The starting design was a 120-residue nanobody modelled against SoxZ, a thiosulfate oxidation carrier complex protein from Hydrogenimonas.

Target sequence (possibly a single domain): MGKKFRAGVKILDKNYKVGDVVKIQTIIIHRMDTGFAKDKSTGKRLPQFYVTNESIYYNDQLICDFELGVSASHNPKIKFPVKITGPGTIKVVFEDNRGNKQEKSIKVTPQ

Starting nanobody: QVQLQESGGGLVQAGGSLRLSCAASGSIEDMFLVGWYRQAPGKQRELVAHSIFENNIDYADSVKGRFTISRDNAKNTVYLQMNSLKPEDTAVYYCNAIVEDPGDYLVEYWGQGTQVTVSS

Computed backbone of the complex, before any changes:
């Protein structure tokens, strides 16, 4: 069963032009359970539950694939540079270890 | 430590409008996610609207076209403009935010709520 998460992607720079390198930030609200923590009320281990990949596409071309480990912090955020090559769309695909996938997109609108 | 304080609730006739405000105070680096939830008596709290950054905005189907979430990042304030109000919109409305503190952690905060009552 697919689960939707609160997630987003943003271009941090404003008024960018073709040829500029901008910073992109992603966020997904996710527990990132390592499998080592225990439920305080029951004493039983919480199962692993974490984002495994954030795949970045620029105009449908894969440009980067971030692989996250089980020990990444909760609510992971990633910031990375992207060179602007023209108008289009940057898409982030989030995937976790339970087969959940979620896409978020932002328009690229160079001055 | 961040605190969220709602204001702007009250009694309004069906078809009317209200604007809710939520002021965030404390040590705030950035508000990554802001949102509004509501809870009617005897019902579970439900999402009304949220905004992740400025560009990822979602509304509950029941309010789409009537409510607008917005924010003023310079004032660390979140707004909910509620138009064409219906008796079914009667609830306590809660402000919600996910905030980056100075330690670079993302922490979720909730306001105490403001009552909105829509009379027929």
């Amino acid at each position: 069963m697919g689960k939707k998460f609160r997630a987003g992607v943003k271009i941090l720079d404003k008024n960018y032009k073709v040829g500029d390198v901008v910073k992109i930030q992603t966020i997904i609200i996710h527990r990132m359970d390592t499998g080592f923590a225990k439920d305080k009320s029951t004493g039983k281990r919480l199962p692993q539950f974490y984002v495994t990949n954030e795949s970045i596409y620029y105009n449908d071309q894969l440009i980067c694939d971030f692989e996250l480990g089980v020990s990444a912090s909760h609510n992971p955020k990633i910031k990375f540079p992207v060179k602007i090559t023209g108008p289009g769309t940057i898409k982030v695909v989030f995937e976790d270890n339970r087969g959940n996938k979620q896409e978020k997109s932002i328009k690229v609108t160079p001055q | 430590q961040v605190q969220l304080q709602e204001s702007g609730g009250g009694l309004v006739q069906a078809g009317g409008s209200l604007r809710l405000s939520c002021a965030a105070s404390g040590s705030i680096e950035d508000m990554f996610l802001v949102g509004w939830y509501r809870q009617a008596p005897g019902k579970q709290r439900e999402l009304v609207a949220h905004s992740i950054f400025e560009n990822n905005i979602d509304y509950a189907d029941s309010v789409k076209g009537r409510f607008t979430i917005s924010r003023d990042n310079a004032k660390n304030t979140v707004y909910l403009q509620m138009n064409s109000l219906k008796p079914e919109d009667t609830a306590v409305y809660y402000c919600n935010a996910i905030v980056e503190d100075p330690g670079d952690y993302l922490v979720e905060y909730w306001g105490q709520g403001t009552q909105v009552t829509v009379s027929s």

Residues are numbered sequentially along each chain, not by an antibody scheme. All structures and binding effects here are model predictions, and experiments might show something different.

The nanobody lay across several target strands and their neighboring loops. In CDR1, F32 rested against target Q25, I27 and K77, and L33 against R6. CDR2 followed the target from R6 to K10, with binder F53 also reaching Q25 and I27. In CDR3, I98 met target I29, and L106 met I27, N75 and K77. Acidic binder residues supplied salt bridges: E54 to target K10, D58 to K104, E100 and D104 to K77, and E108 to R6.

Each candidate was compared with the parent sequence, the best design up to that point.

## Candidate 1

F32→Y/N56→Q outperformed the starting design in silico and became the parent sequence. Y32 kept the phenylalanine's contacts with target Q25, I27 and K77. In CDR2, N56 had only grazed the target, whereas Q56 hydrogen-bonded to the backbone of target A7 and V9. Glutamine's extra carbon plausibly brought its amide within reach, though neither mutation was tested alone. Binder Y105 also gained contact with target S73, and L106 a backbone hydrogen bond to N75.

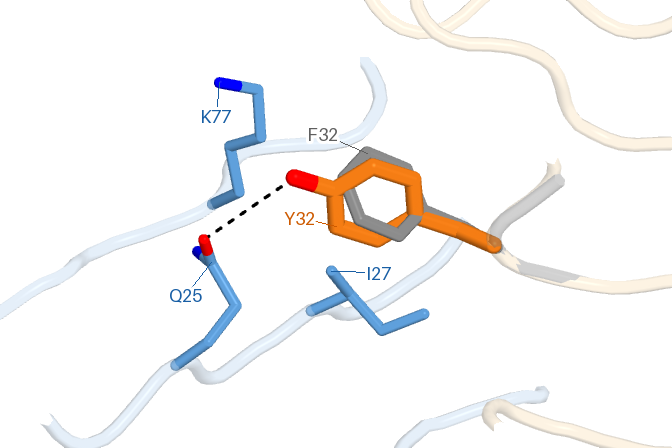
F32→Y beside target Q25, I27 and K77, with the old side chain gray, the new one orange and target residues blue. Here and below, any dashes link polar atoms that lie close in one sampled model; the text counts only contacts that most of the models share.

## Candidate 2

With N55→V/L106→P, predicted binding was stronger, and both mutations were carried forward. V55 traded a hydrogen bond to the target's V9 backbone for nonpolar contact with target I106. Binder P106 still touched target I27 and K77 and kept the backbone bond to N75, and its ring may have stiffened CDR3. Binder F53 gained target T26. The improvement came despite the loss of the E54 and D104 salt bridges and of Y32's contact with target Q25.

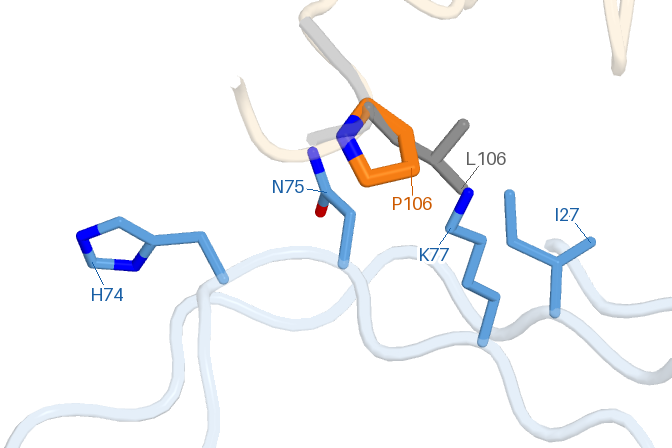
L106→P with target I27, H74, N75 and K77.

## Candidate 3

F53→Y was computed to be highly unfavorable. F53 had sat against target G8, V9, K10, Q25, T26 and I27, but the tyrosine variant could not be placed reliably. The added hydroxyl may have lacked room or a hydrogen-bonding partner in this patch.

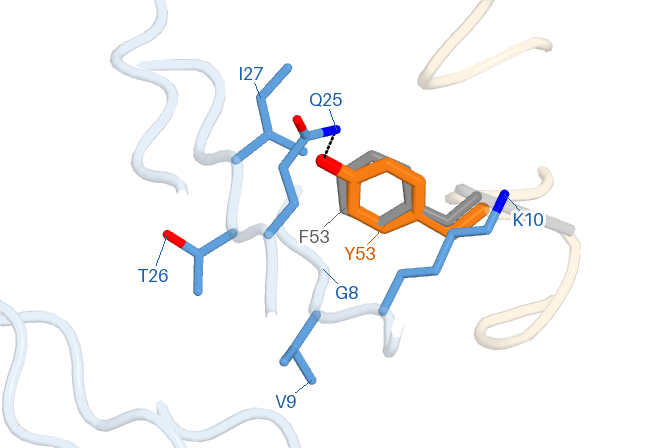
F53→Y with target G8–K10 and Q25–I27.

## Candidate 4

F53→V/P106→N fell far below the parent sequence in silico. No dependable binding arrangement emerged. Valine may have been too short to span the target strands under F53, while asparagine put a polar group where proline had met target I27. Either could have been responsible.

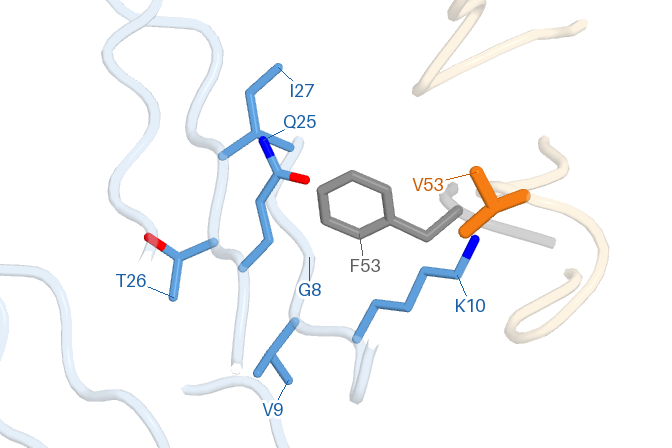
F53→V, laid onto the parent's pose, with target G8–K10 and Q25–I27.

## Candidate 5

The predicted effect of Y32→Q/Y105→N was strongly negative. Y32 had lain against target I27 and hydrogen-bonded to K77, while Y105 in CDR3 had covered target S73 and H74. With both rings replaced by smaller amides, the model found no convincing complex, perhaps because too much contact surface was gone.

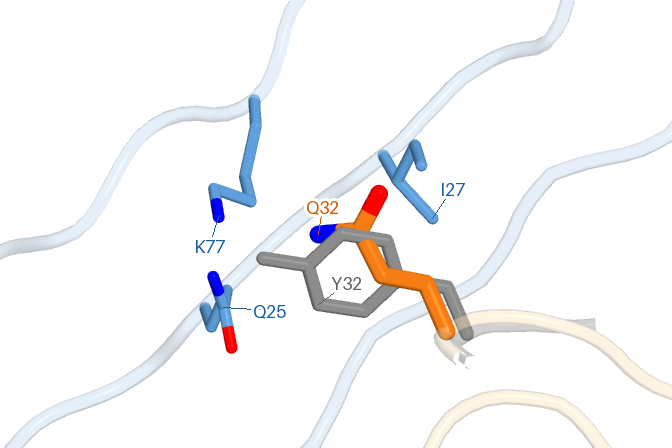
Y32→Q with target Q25, I27 and K77.

## Candidate 6

Y32→E/Y105→N was predicted to destabilize the complex severely. Glutamate might in principle pair with target K77, but it replaces the ring that covered I27 with a charge, and the binder's position was again uncertain. Because Y105→N was shared with the previous candidate, position 32 could not be singled out.

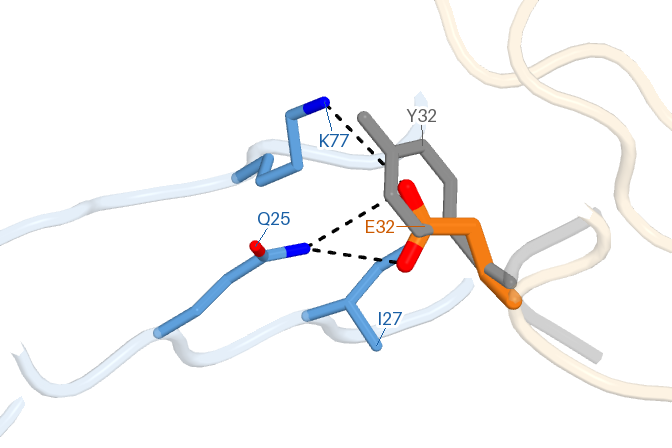
Y32→E with target Q25, I27 and K77.

## Candidate 7

I98→V/P106→L left predicted binding essentially unchanged and was not adopted. V98 still reached target I29, and the restored leucine touched I27, N75 and K77 while keeping the backbone bond. Binder Y32 regained target Q25, and D104 its salt bridge to K77. Leucine and proline thus both seemed to suit position 106, which weakens the idea that rigidity drove the earlier gain.

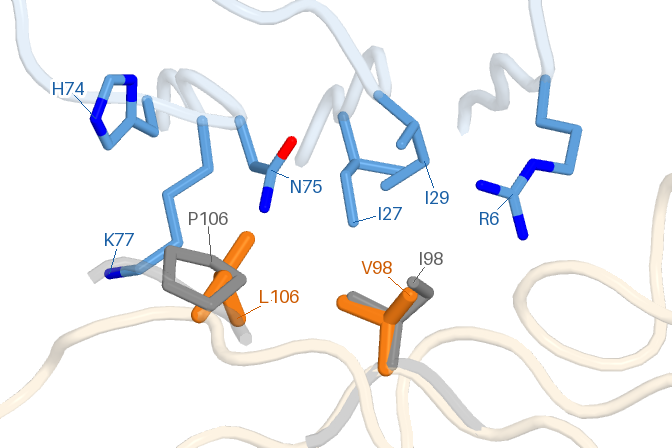
P106→L and I98→V with target R6, I27, I29, H74, N75 and K77.

## Candidate 8

I52→V was predicted to stabilize the complex and entered the parent sequence. Isoleucine had touched target A7, while valine touched both A7 and G8. Binder Q56 gained contact with target K104, D58 formed a salt bridge to that lysine, and P106 reached target N75. Alanine and glycine leave the strand surface low, so removing one carbon probably let CDR2 settle closer.

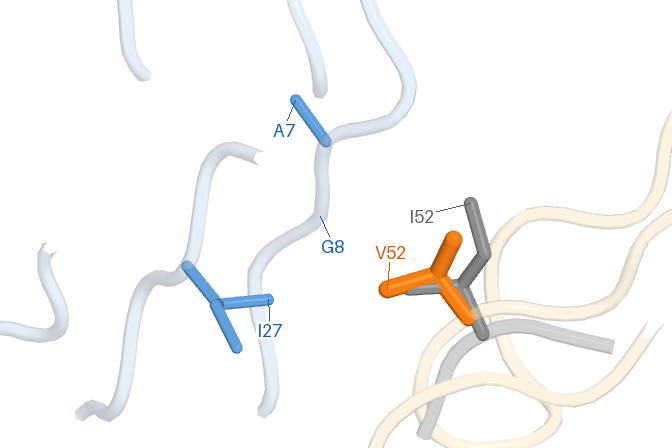
I52→V with target A7, G8 and I27.

## Candidate 9

F53→Y, now on the V52 background, underperformed badly in silico. Phenylalanine's contacts across target G8–K10 and Q25–I27 again gave way to an unreliable placement. Shrinking the neighboring residue had apparently not made the hydroxyl acceptable.

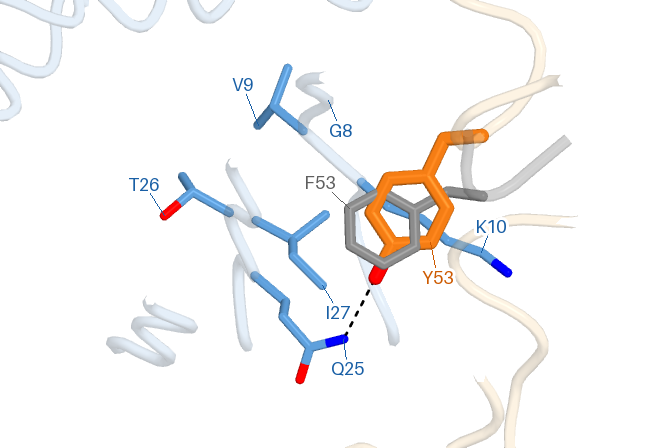
F53→Y with target G8–K10 and Q25–I27.

## Candidate 10

Predicted binding was much weaker with Y32→E/Q56→F, and no trustworthy pose was found. Q56 had hydrogen-bonded to the backbone of target V9 and S105, which a phenylalanine side chain cannot do. Y32's ring against target I27 was removed as well, so the cost could not be divided between them.

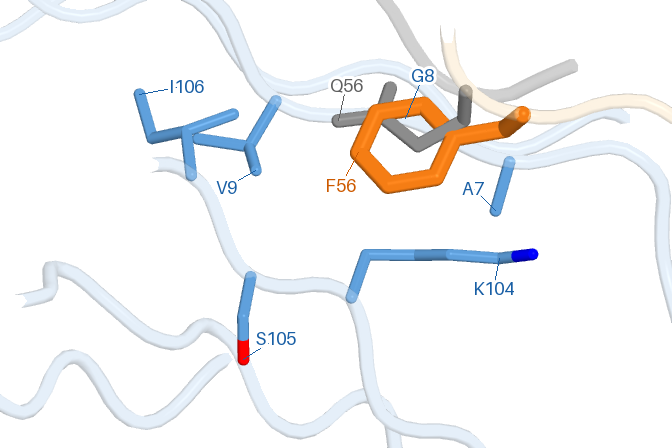
Q56→F with target A7–V9 and K104–I106.

## Candidate 11

L33→I/P106→G had a large negative predicted effect. I33 kept contact with target R6 and added I29. G106, however, only skimmed target H74 and N75, losing proline's contact with I27 and its backbone bond to N75. Glycine's missing side chain and flexibility are the likelier cause, although the mutations were not separated.

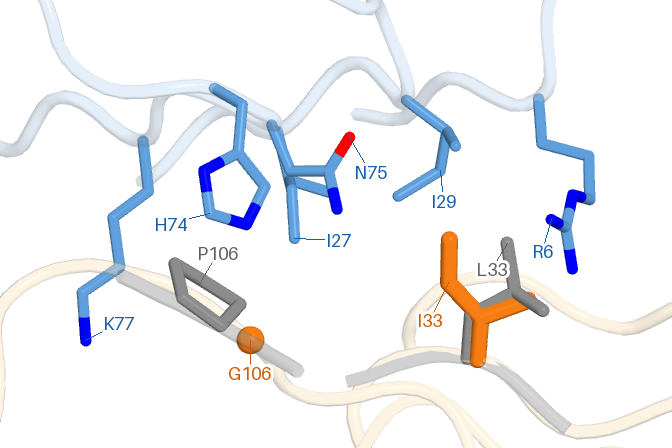
P106→G and L33→I with target R6, I27, I29, H74, N75 and K77.

## Candidate 12

L33→E was computed to be very unfavorable. Yet E33 stayed against target R6 and added a salt bridge to it, while binder P106 lost side-chain contact with target N75. These contacts do not explain so large a drop. One possibility is that stripping water from the carboxylate cost more than the ion pair returned.

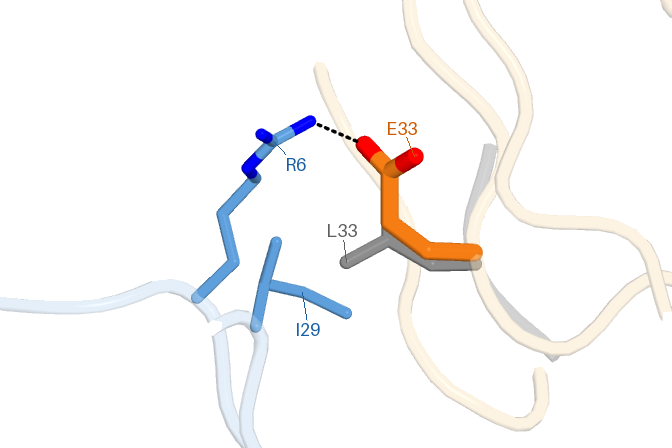
L33→E with target R6 and I29.

## Candidate 13

V52→A/V55→T underperformed the parent sequence in silico. A52 scarcely reached target A7 and G8, where valine had fitted. T55 kept target I106 and added a hydrogen bond to the V9 backbone. Binder L33 gained target I27 and I29, and E54 its salt bridge to K10. These gains did not compensate, possibly because alanine left a gap or threonine made position 55 too polar.

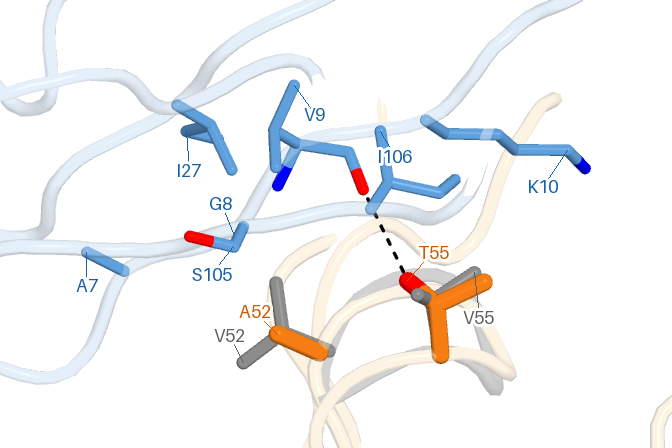
V55→T and V52→A with target A7–K10, I27, S105 and I106.

## Candidate 14

For Y105→E, the predicted effect was negative. Tyrosine had rested against target H74, and glutamate kept that contact while adding hydrogen bonds to the histidine, including its backbone. The contacts alone do not account for the decline, though a charge may be costlier here than an uncharged side chain.

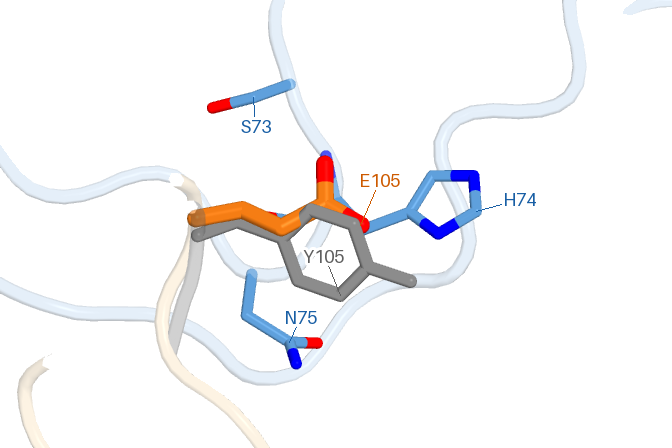
Y105→E with target S73, H74 and N75.

## Candidate 15

F53→L/D58→E was computed to be favorable and became the parent sequence. L53 covered the same target residues as phenylalanine, showing that the modelled contact did not need a ring. The longer E58 kept the salt bridge to target K104. Binder E54 regained its bridge to target K10, which V55 now also touched, while Y32 lost its hydrogen bond to K77 and Q56 its contact with K104. CDR2 may have fitted better overall, but neither mutation can take sole credit.

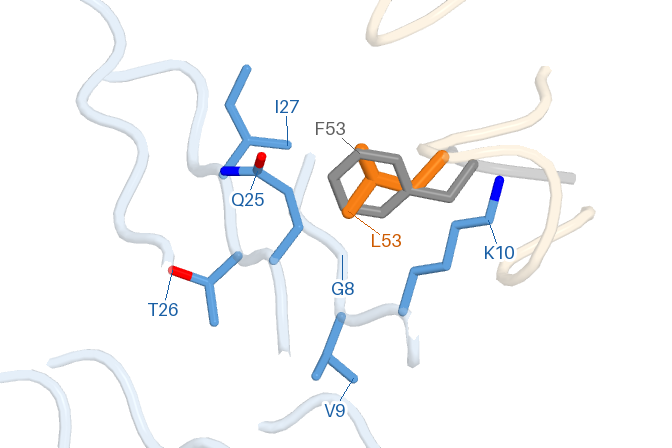
F53→L with target G8–K10 and Q25–I27.

## Candidate 16

I98→V/Y105→L was about neutral in silico, so the parent sequence stayed. V98 again held target I29. L105 only brushed target S73, where tyrosine had covered S73 and H74, but binder D104 regained its salt bridge to K77. Tyrosine's contacts therefore appeared dispensable, at least in this combination.

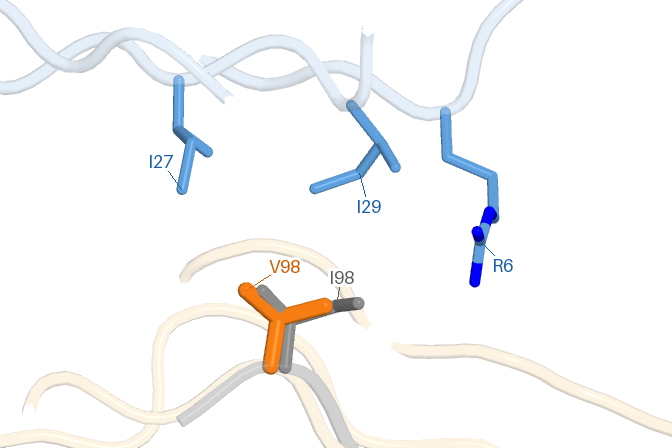
I98→V with target R6, I27 and I29.

## The final design

The best design overall was candidate 15, carrying F32→Y/I52→V/F53→L/N55→V/N56→Q/D58→E/L106→P. It far outperformed the start in silico, and its interface was predicted with moderate confidence.

Final sequence: QVQLQESGGGLVQAGGSLRLSCAASGSIEDMYLVGWYRQAPGKQRELVAHSVLEVQIEYADSVKGRFTISRDNAKNTVYLQMNSLKPEDTAVYYCNAIVEDPGDYPVEYWGQGTQVTVSS

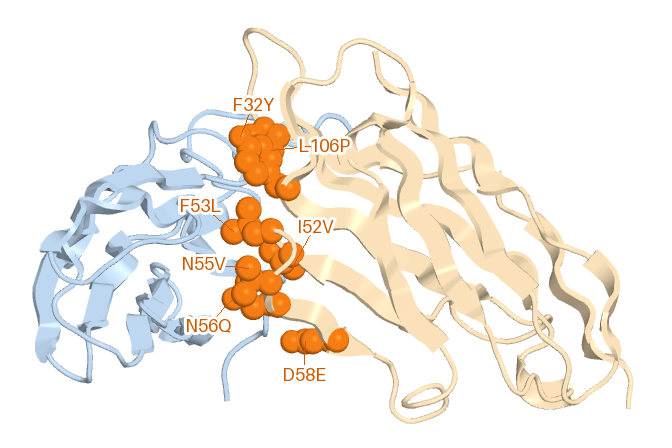
The final complex, with the target pale blue, the binder pale orange and side chains that differ from the start as orange spheres.

## What the target wants

The predictions favored a close, largely nonpolar fit from CDR2. That meant valine at binder position 52 over target A7 and G8, leucine or phenylalanine at 53 across G8–K10 and Q25–I27, and valine at 55 against I106. Glutamine at 56 supplied hydrogen bonds to the target backbone.

Target I27 was best served by an aromatic residue at binder position 32 and proline or leucine at 106, whose backbone bonded to N75. Leucine at 33 suited target R6, and isoleucine or valine at 98 suited I29. Binder E54, E58, E100 and E108 paired with target K10, K104, K77 and R6, respectively.

The clearest changes to avoid, each tested alone, were tyrosine at 53 and glutamate at 33 or 105. Glutamine or glutamate at 32, alanine at 52, valine at 53, threonine at 55, phenylalanine at 56, asparagine at 105, and glycine or asparagine at 106 are suspect, but appeared only in combinations, as did the milder-looking isoleucine at 33. An extra hydrogen bond or salt bridge did not by itself ensure stronger predicted binding.